Student: What surface of the target, a DUF503 domain-containing protein, does this minibinder cover?

The target sequence is MRMWRSYESPVFGILMLEIKVQGAKSLKDRRQVFRSLQTLLRKRWNVSVTDLGPSGSWSDLAMAVGIVGSSFDSVEDTLSDVMRFLNMKEELSEFSIVRMKREVEKYDVF

The starting binder is MSRRLTKEEVLEKVRKLLEEAERASDYGEKARAVAEIYVDVYRFLKGEKGAPPLKDAVPDVVDADFSDEQLIKLAKVFIAKLENAENQ

In silico complex, binder last:
Amino acid sequence: MRMWRSYESPVFGILMLEIKVQGAKSLKDRRQVFRSLQTLLRKRWNVSVTDLGPSGSWSDLAMAVGIVGSSFDSVEDTLSDVMRFLNMKEELSEFSIVRMKREVEKYDVF
Amino acid sequence: MSRRLTKEEVLEKVRKLLEEAERASDYGEKARAVAEIYVDVYRFLKGEKGAPPLKDAVPDVVDADFSDEQLIKLAKVFIAKLENAENQ
């Protein structure tokens, strides 16, 4: 008998962002931008969002967005949707996305 | 058999959509008009694959939590990108 009912492999996607916060006067200004983006992203998608820590600058924010899914295509589509949403939010914001990097990887089940 | 719109034809369309957005009392109708401006502008500037289908663009606008006033500002930003298009 063939084993044709196997579990799907999990796929992990990560989007890393480097953001310049225009007019930042303190680390508090940077954190406020991060928390605003975190809230908006998690409201719409089931994603994990984290601050990648301070640099030497009040105006530099690095953050990561992570997602797990059951197919490469669905994870890629979600990350593309997230990237497009962030670019739209950027249009009226006092921040600029200066770098984006994404990676998607499929893992073995058990 | 369809033909591709010129810059001036897209500008005429998106300017009408801006008027619709300005007149709309319903947030959803306003956001839909703004999403359509976004799609039309980006498809012209970056090709057919430069923007998603309208049905996917609408959630991008709605879920960003723009106010009615910000929606109008956003539409004007997109139109200005088309008006002031530059080489990249």

Tutor: It covers a helical, hydrophobic patch of target Phe85, Met88 and Leu92, bordered by charged residues including Arg44, Arg84, Lys89 and Glu91. All structures and binding outcomes here are computed, not measured.

Student: What's the binding verdict on the binder swaps Pro53Lys + Phe78Leu?

Tutor: Loop residue Pro53 has no steady target contact, while Phe78 rests against target Met88 and Glu91. The prediction is very favorable: much stronger binding, so both swaps carry forward. Lys53 stays unengaged and Leu78 only grazes Glu91, but binder Tyr42, Asp56 and Asp60 gain packing against target Glu91, Arg84 and Phe85, respectively. The smaller leucine may let the binder settle differently, though either swap could be responsible.

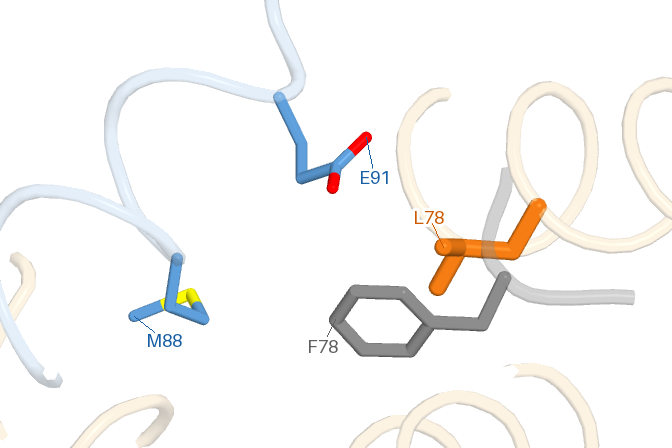
Phe78Leu, with the old side chain gray, the new one orange, and target Met88 and Glu91 blue. Only one of the repeated predictions is pictured each time, with dashes for its possible hydrogen bonds; the description keeps to bonds found in a majority of the models.

Student: How does Pro52Val + Ala64Val + Leu74Val alter recognition of the target?

Tutor: Pro52 brushes target Arg84, Ala64 nestles against target Phe85 and Lys89 with a backbone hydrogen bond to the latter, and Leu74 meets target Glu91 and Leu92. Predicted recognition worsens sharply. No reliable pose emerges, so crowding by branched valine at 64 is only a guess.

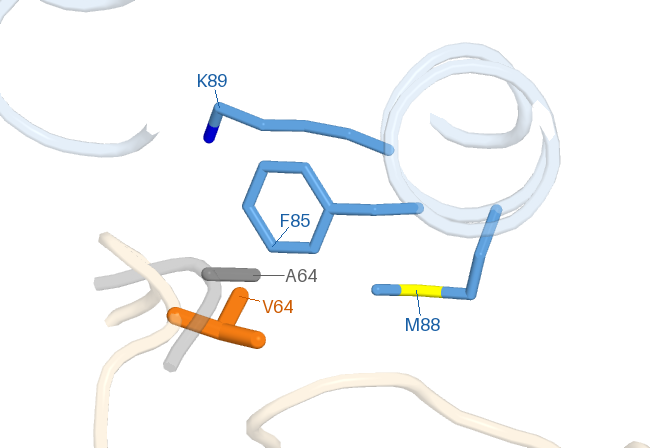
Ala64Val, overlaid on the earlier pose, with target Phe85, Met88 and Lys89.

Student: What's the likely effect of Tyr38Arg + Tyr42Trp + Asp56Leu?

Tutor: Tyr38 lies against target Met88 and Glu91, Tyr42 hydrogen-bonds to that glutamate, and Asp56 touches target Arg84. A large loss in binding is predicted. Arg38 keeps Met88 and bonds to Arg84's backbone, but Trp42 and Leu56 hardly reach the target. Losing polar partners for its charged border may be the cost.

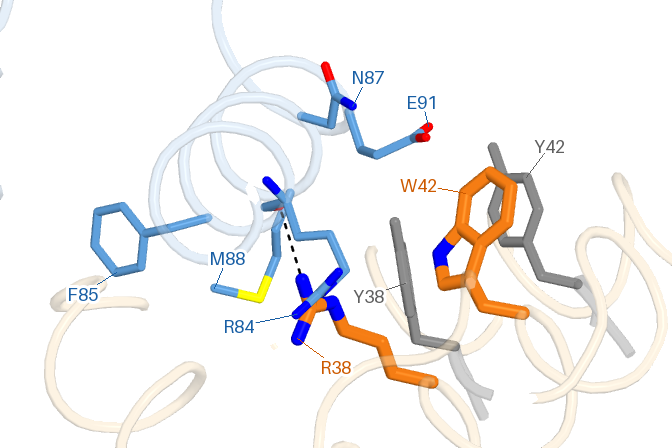
Tyr38Arg and Tyr42Trp near target Arg84, Met88 and Glu91.

Student: What happens to binding in the Ala33Leu + Pro59Ala variant?

Tutor: Ala33 makes no lasting contact, and Pro59 skims target Arg44. Modelled binding goes down. Both replacements behave much like the originals, although binder Gln70 loses its hydrogen bond to target Glu94. The local contacts don't explain the drop.

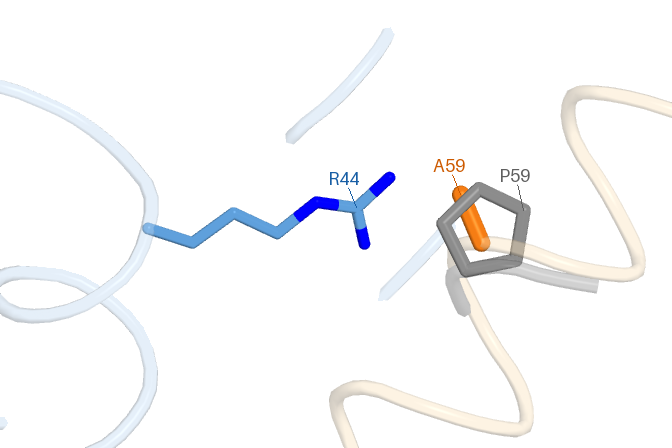
Pro59Ala beside target Arg44.

Student: Does Asp56Asn + Asp65Gly damage binding?

Tutor: Asp56 leans on target Arg84, and loop residue Asp65 grazes target Leu40. Binding is predicted to suffer. Asn56 still meets Arg84, Gly65 has no steady contact, and binder Gln70 lets go of target Leu92 and Glu94. Removing a negative charge beside the arginine plausibly weakens attraction.

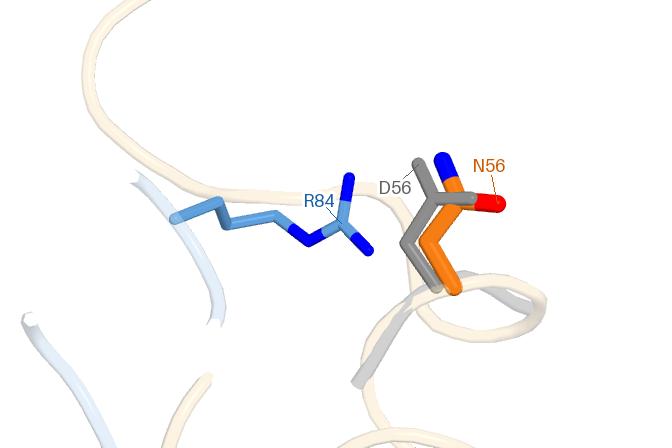
Asp56Asn beside target Arg84.

Student: Does Tyr42Ser + Gln70Gly + Lys73Asn raise binding?

Tutor: Tyr42 and Gln70 hydrogen-bond to target Glu91 and Glu94, respectively, while Gln70 and Lys73 cover target Leu92. The swaps lower predicted binding greatly. The binder can't be placed with confidence; these shorter residues may fail to reach their partners.

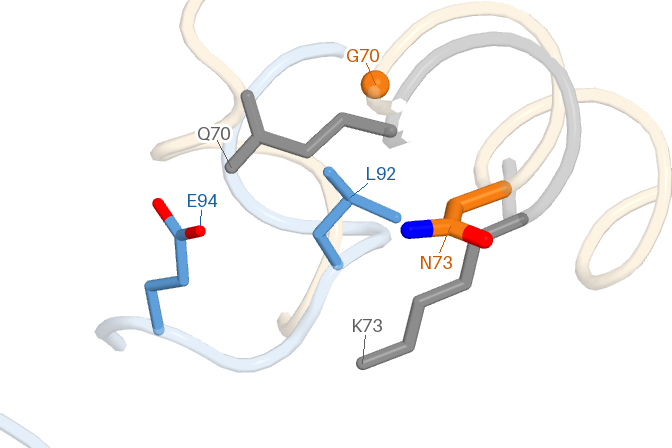
Gln70Gly and Lys73Asn, overlaid on the earlier pose, with target Leu92 and Glu94.

Student: What's the verdict on Tyr38Phe + Asp65Asn + Val77Phe?

Tutor: Tyr38 sits on target Met88 and Glu91, while Asp65 and Val77 lightly touch target Leu40 and Glu91, respectively. The call is unfavorable: much weaker predicted binding. Without a trustworthy pose, I can't separate the missing hydroxyl, lost charge and added bulk.

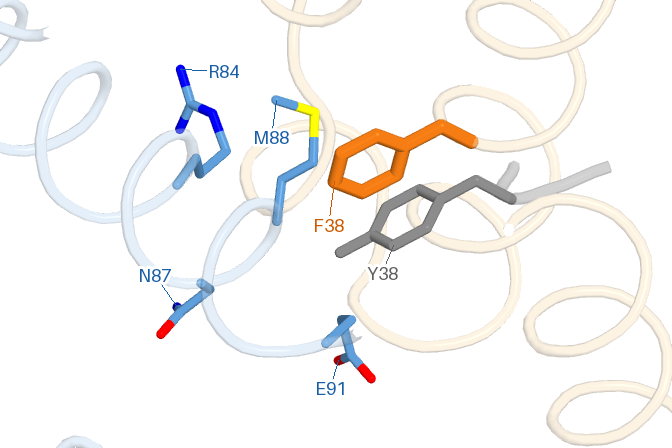
Tyr38Phe with target Arg84, Asn87, Met88 and Glu91.

Student: How does Ala64Arg + Leu78Ile alter recognition?

Tutor: Ala64 tucks against target Phe85 and Lys89, and Leu78 just reaches target Glu91. Computed recognition worsens greatly, leaving no dependable pose. A long, positive arginine might crowd that spot and repel Lys89, though isoleucine could also disturb its own helix.

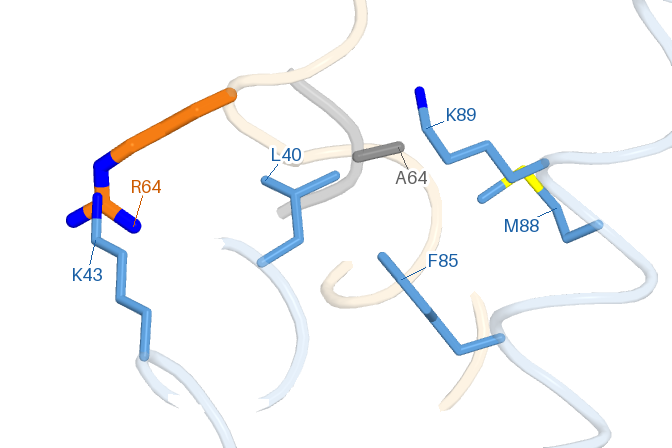
Ala64Arg, overlaid on the earlier pose, near target Phe85, Met88 and Lys89.

Student: What's the likely effect of Val61Leu + Lys81Thr?

Tutor: Val61 presses on target Met88, and Lys81 forms a salt bridge with target Glu91. A large loss is expected. The arrangement is uncertain, but threonine cannot supply that bridge, and leucine may overfill the space by Met88.

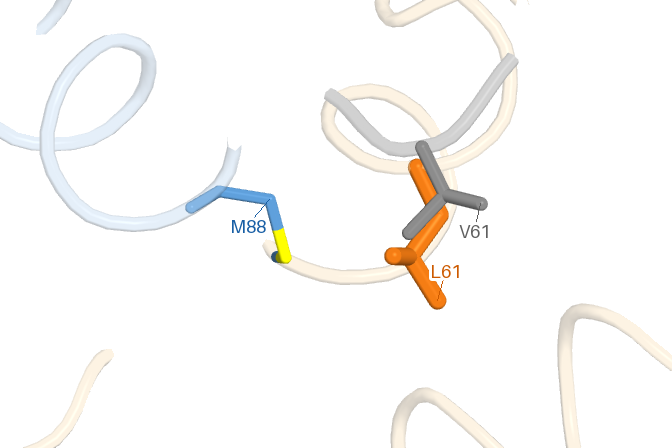
Val61Leu beside target Met88.

Student: What happens to binding with Asp56Gln + Asp63Thr?

Tutor: Asp56 contacts target Arg84, and Asp63 pairs its charge with target Arg44. Predicted binding goes down. Gln56 retains its contact and Thr63 makes a backbone hydrogen bond to Arg44, but that arginine loses its salt bridges to binder positions 60 and 63. This suggests that neutral groups substitute poorly for acids here.

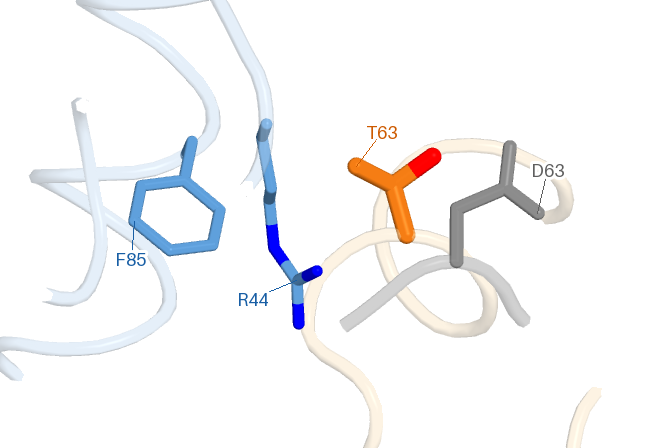
Asp63Thr with target Arg44 and Phe85, the old binder overlaid on the new pose.

Student: Does Pro59Gln + Lys81Tyr damage binding?

Tutor: Pro59 brushes target Arg44, and Lys81 bridges to target Glu91. Modelled binding suffers badly. Gln59 packs against Arg44 and Tyr81 hydrogen-bonds to Glu91, but binder Tyr42 loses Glu91 and binder Asp56 loses target Arg84. The new contacts probably cannot repay those losses and the missing charge pair.

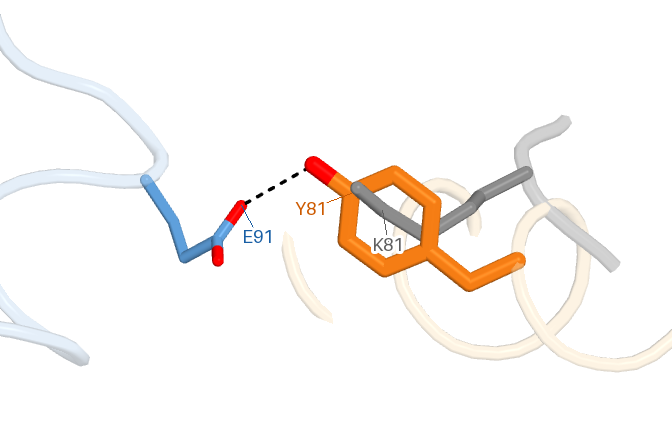
Lys81Tyr beside target Glu91.

Student: Does Asp56Met + Asp60Glu raise binding?

Tutor: Asp56 touches target Arg84; Asp60 bridges target Arg44 and Arg84 and rests on Phe85. Predicted binding falls steeply. Met56 only skims Arg44, while Glu60 keeps just the Arg84 bridge and approaches target Asp81. The longer acid seems to put its charge where it meets repulsion.

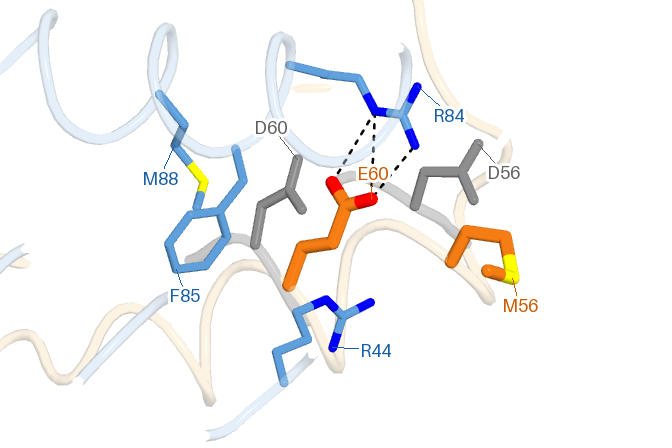
Asp60Glu and Asp56Met with target Arg44, Arg84, Phe85 and Met88.

Student: What's the verdict on Gly50Ala + Pro59Glu?

Tutor: Loop residue Gly50 has no stable contact, and Pro59 grazes target Arg44. The prediction is unfavorable: much weaker binding. Glu59 gains a salt bridge to Arg44, yet binder Tyr42 and Gln70 lose their bonds to target Glu91 and Glu94. Glycine and proline may be supporting a useful backbone shape.

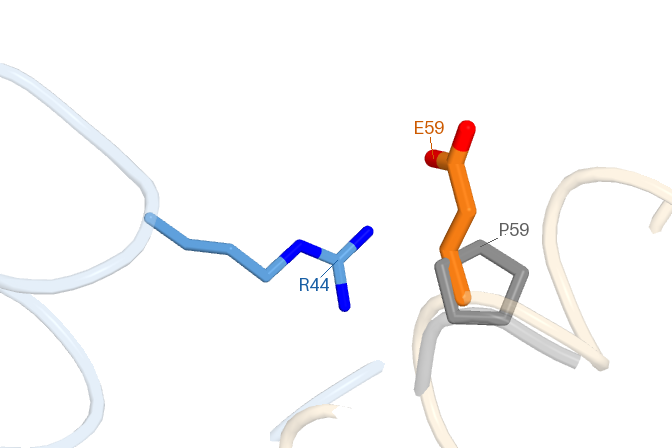
Pro59Glu beside target Arg44.

Student: How does Ala33Leu + Tyr42Lys + Asp65Gly alter recognition?

Tutor: Ala33 lacks a steady contact, Tyr42 hydrogen-bonds to target Glu91, and Asp65 brushes target Leu40. Predicted recognition improves, making this the best design so far, and all three swaps carry forward. Lys42 forms a salt bridge with Glu91, while contacts at 33 and 65 are unchanged. Charge pairing is the likeliest reason, since the other two swaps also appear in losing rounds, but no variant isolates it.

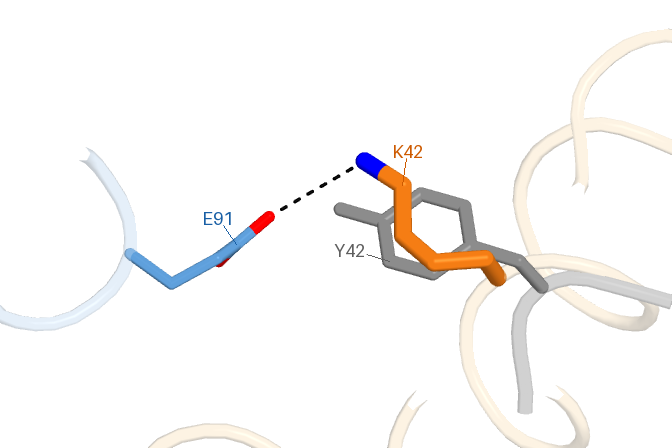
Tyr42Lys beside target Glu91.

Student: What's the likely effect of Asp63Met + Leu74Phe + Leu78His?

Tutor: Asp63 bridges to target Arg44, both leucines contact target Glu91, and Leu74 also meets target Leu92. A large loss is predicted against the best design so far. No convincing pose appears; the missing acid and crowding by two rings are possible causes.

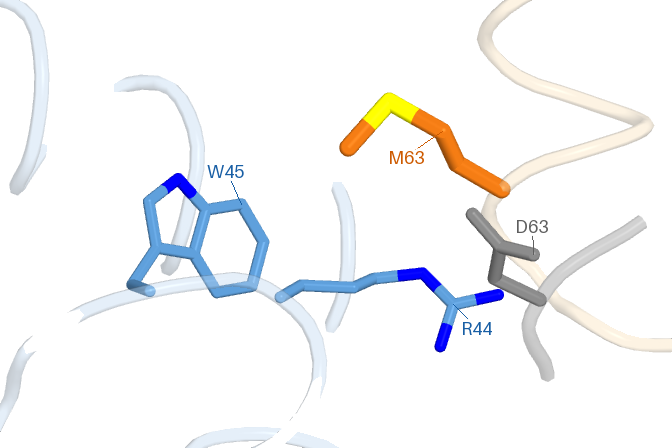
Asp63Met with target Arg44 and Trp45.

Student: What happens to binding with Asp63Glu + Ala64Leu + Lys81Tyr?

Tutor: Asp63 and Lys81 pair with target Arg44 and Glu91, respectively, while Ala64 touches target Phe85 and bonds through its backbone to Lys89. Computed binding goes down. Glu63 and Leu64 spread across more of the hydrophobic patch and Tyr81 hydrogen-bonds to Glu91, but both salt bridges and the backbone bond disappear. Extra packing apparently doesn't compensate.

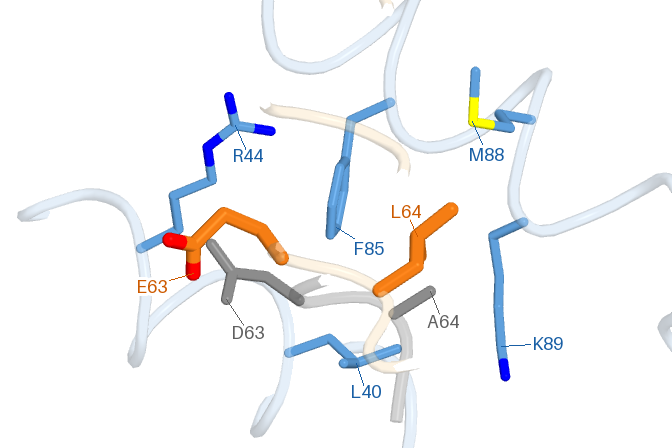
Ala64Leu and Asp63Glu near target Arg44, Phe85, Met88 and Lys89.

Student: Does Tyr38Phe + Leu74Asn damage binding?

Tutor: Tyr38 covers target Met88 and Glu91, and Leu74 covers target Glu91 and Leu92. Predicted binding suffers heavily. Phe38 adds contact with Leu92 and Asn74 bonds to that residue's backbone, but binder Phe66 loses target Met88 and Lys89. Polar asparagine may unsettle the hydrophobic cluster, although both rounds containing Tyr38Phe fare badly, so the hydroxyl could matter too.

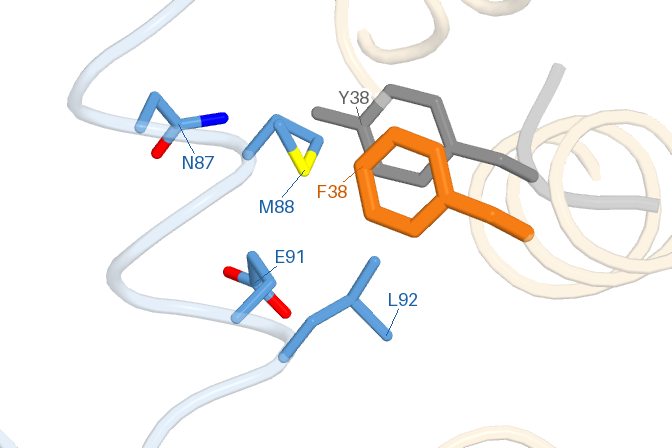
Tyr38Phe with target Asn87, Met88, Glu91 and Leu92.

Student: Which design comes out best overall?

Tutor: The one with Ala33Leu + Tyr42Lys + Pro53Lys + Asp65Gly + Phe78Leu. It has a confidently modelled interface and is predicted to bind far better than the start.

Its sequence is MSRRLTKEEVLEKVRKLLEEAERASDYGEKARLVAEIYVDVKRFLKGEKGAPKLKDAVPDVVDAGFSDEQLIKLAKVLIAKLENAENQ

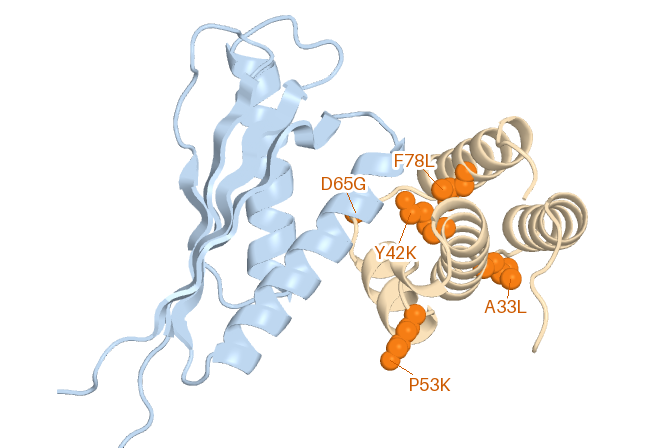
The final complex, target pale blue and binder pale orange, with side chains changed from the start as orange spheres.

Student: What does this target want from a binder?

Tutor: The predictions favor a snug hydrophobic center bordered by matched charges. Binder Tyr38, Val61, Phe66 and Leu74 cover target Met88 and Leu92, with small Ala64 against target Phe85 and Lys89. Binder aspartates at 56, 60 and 63 face target Arg44 and Arg84, binder lysines at 42 and 81 pair with target Glu91, and binder Gln70 bonds to target Glu94.

They disfavor neutralizing or lengthening those aspartates, enlarging Ala64, replacing Pro59 or Leu74, and trading a salt bridge for extra packing. Because the swaps come in groups, each single-position preference remains an inference.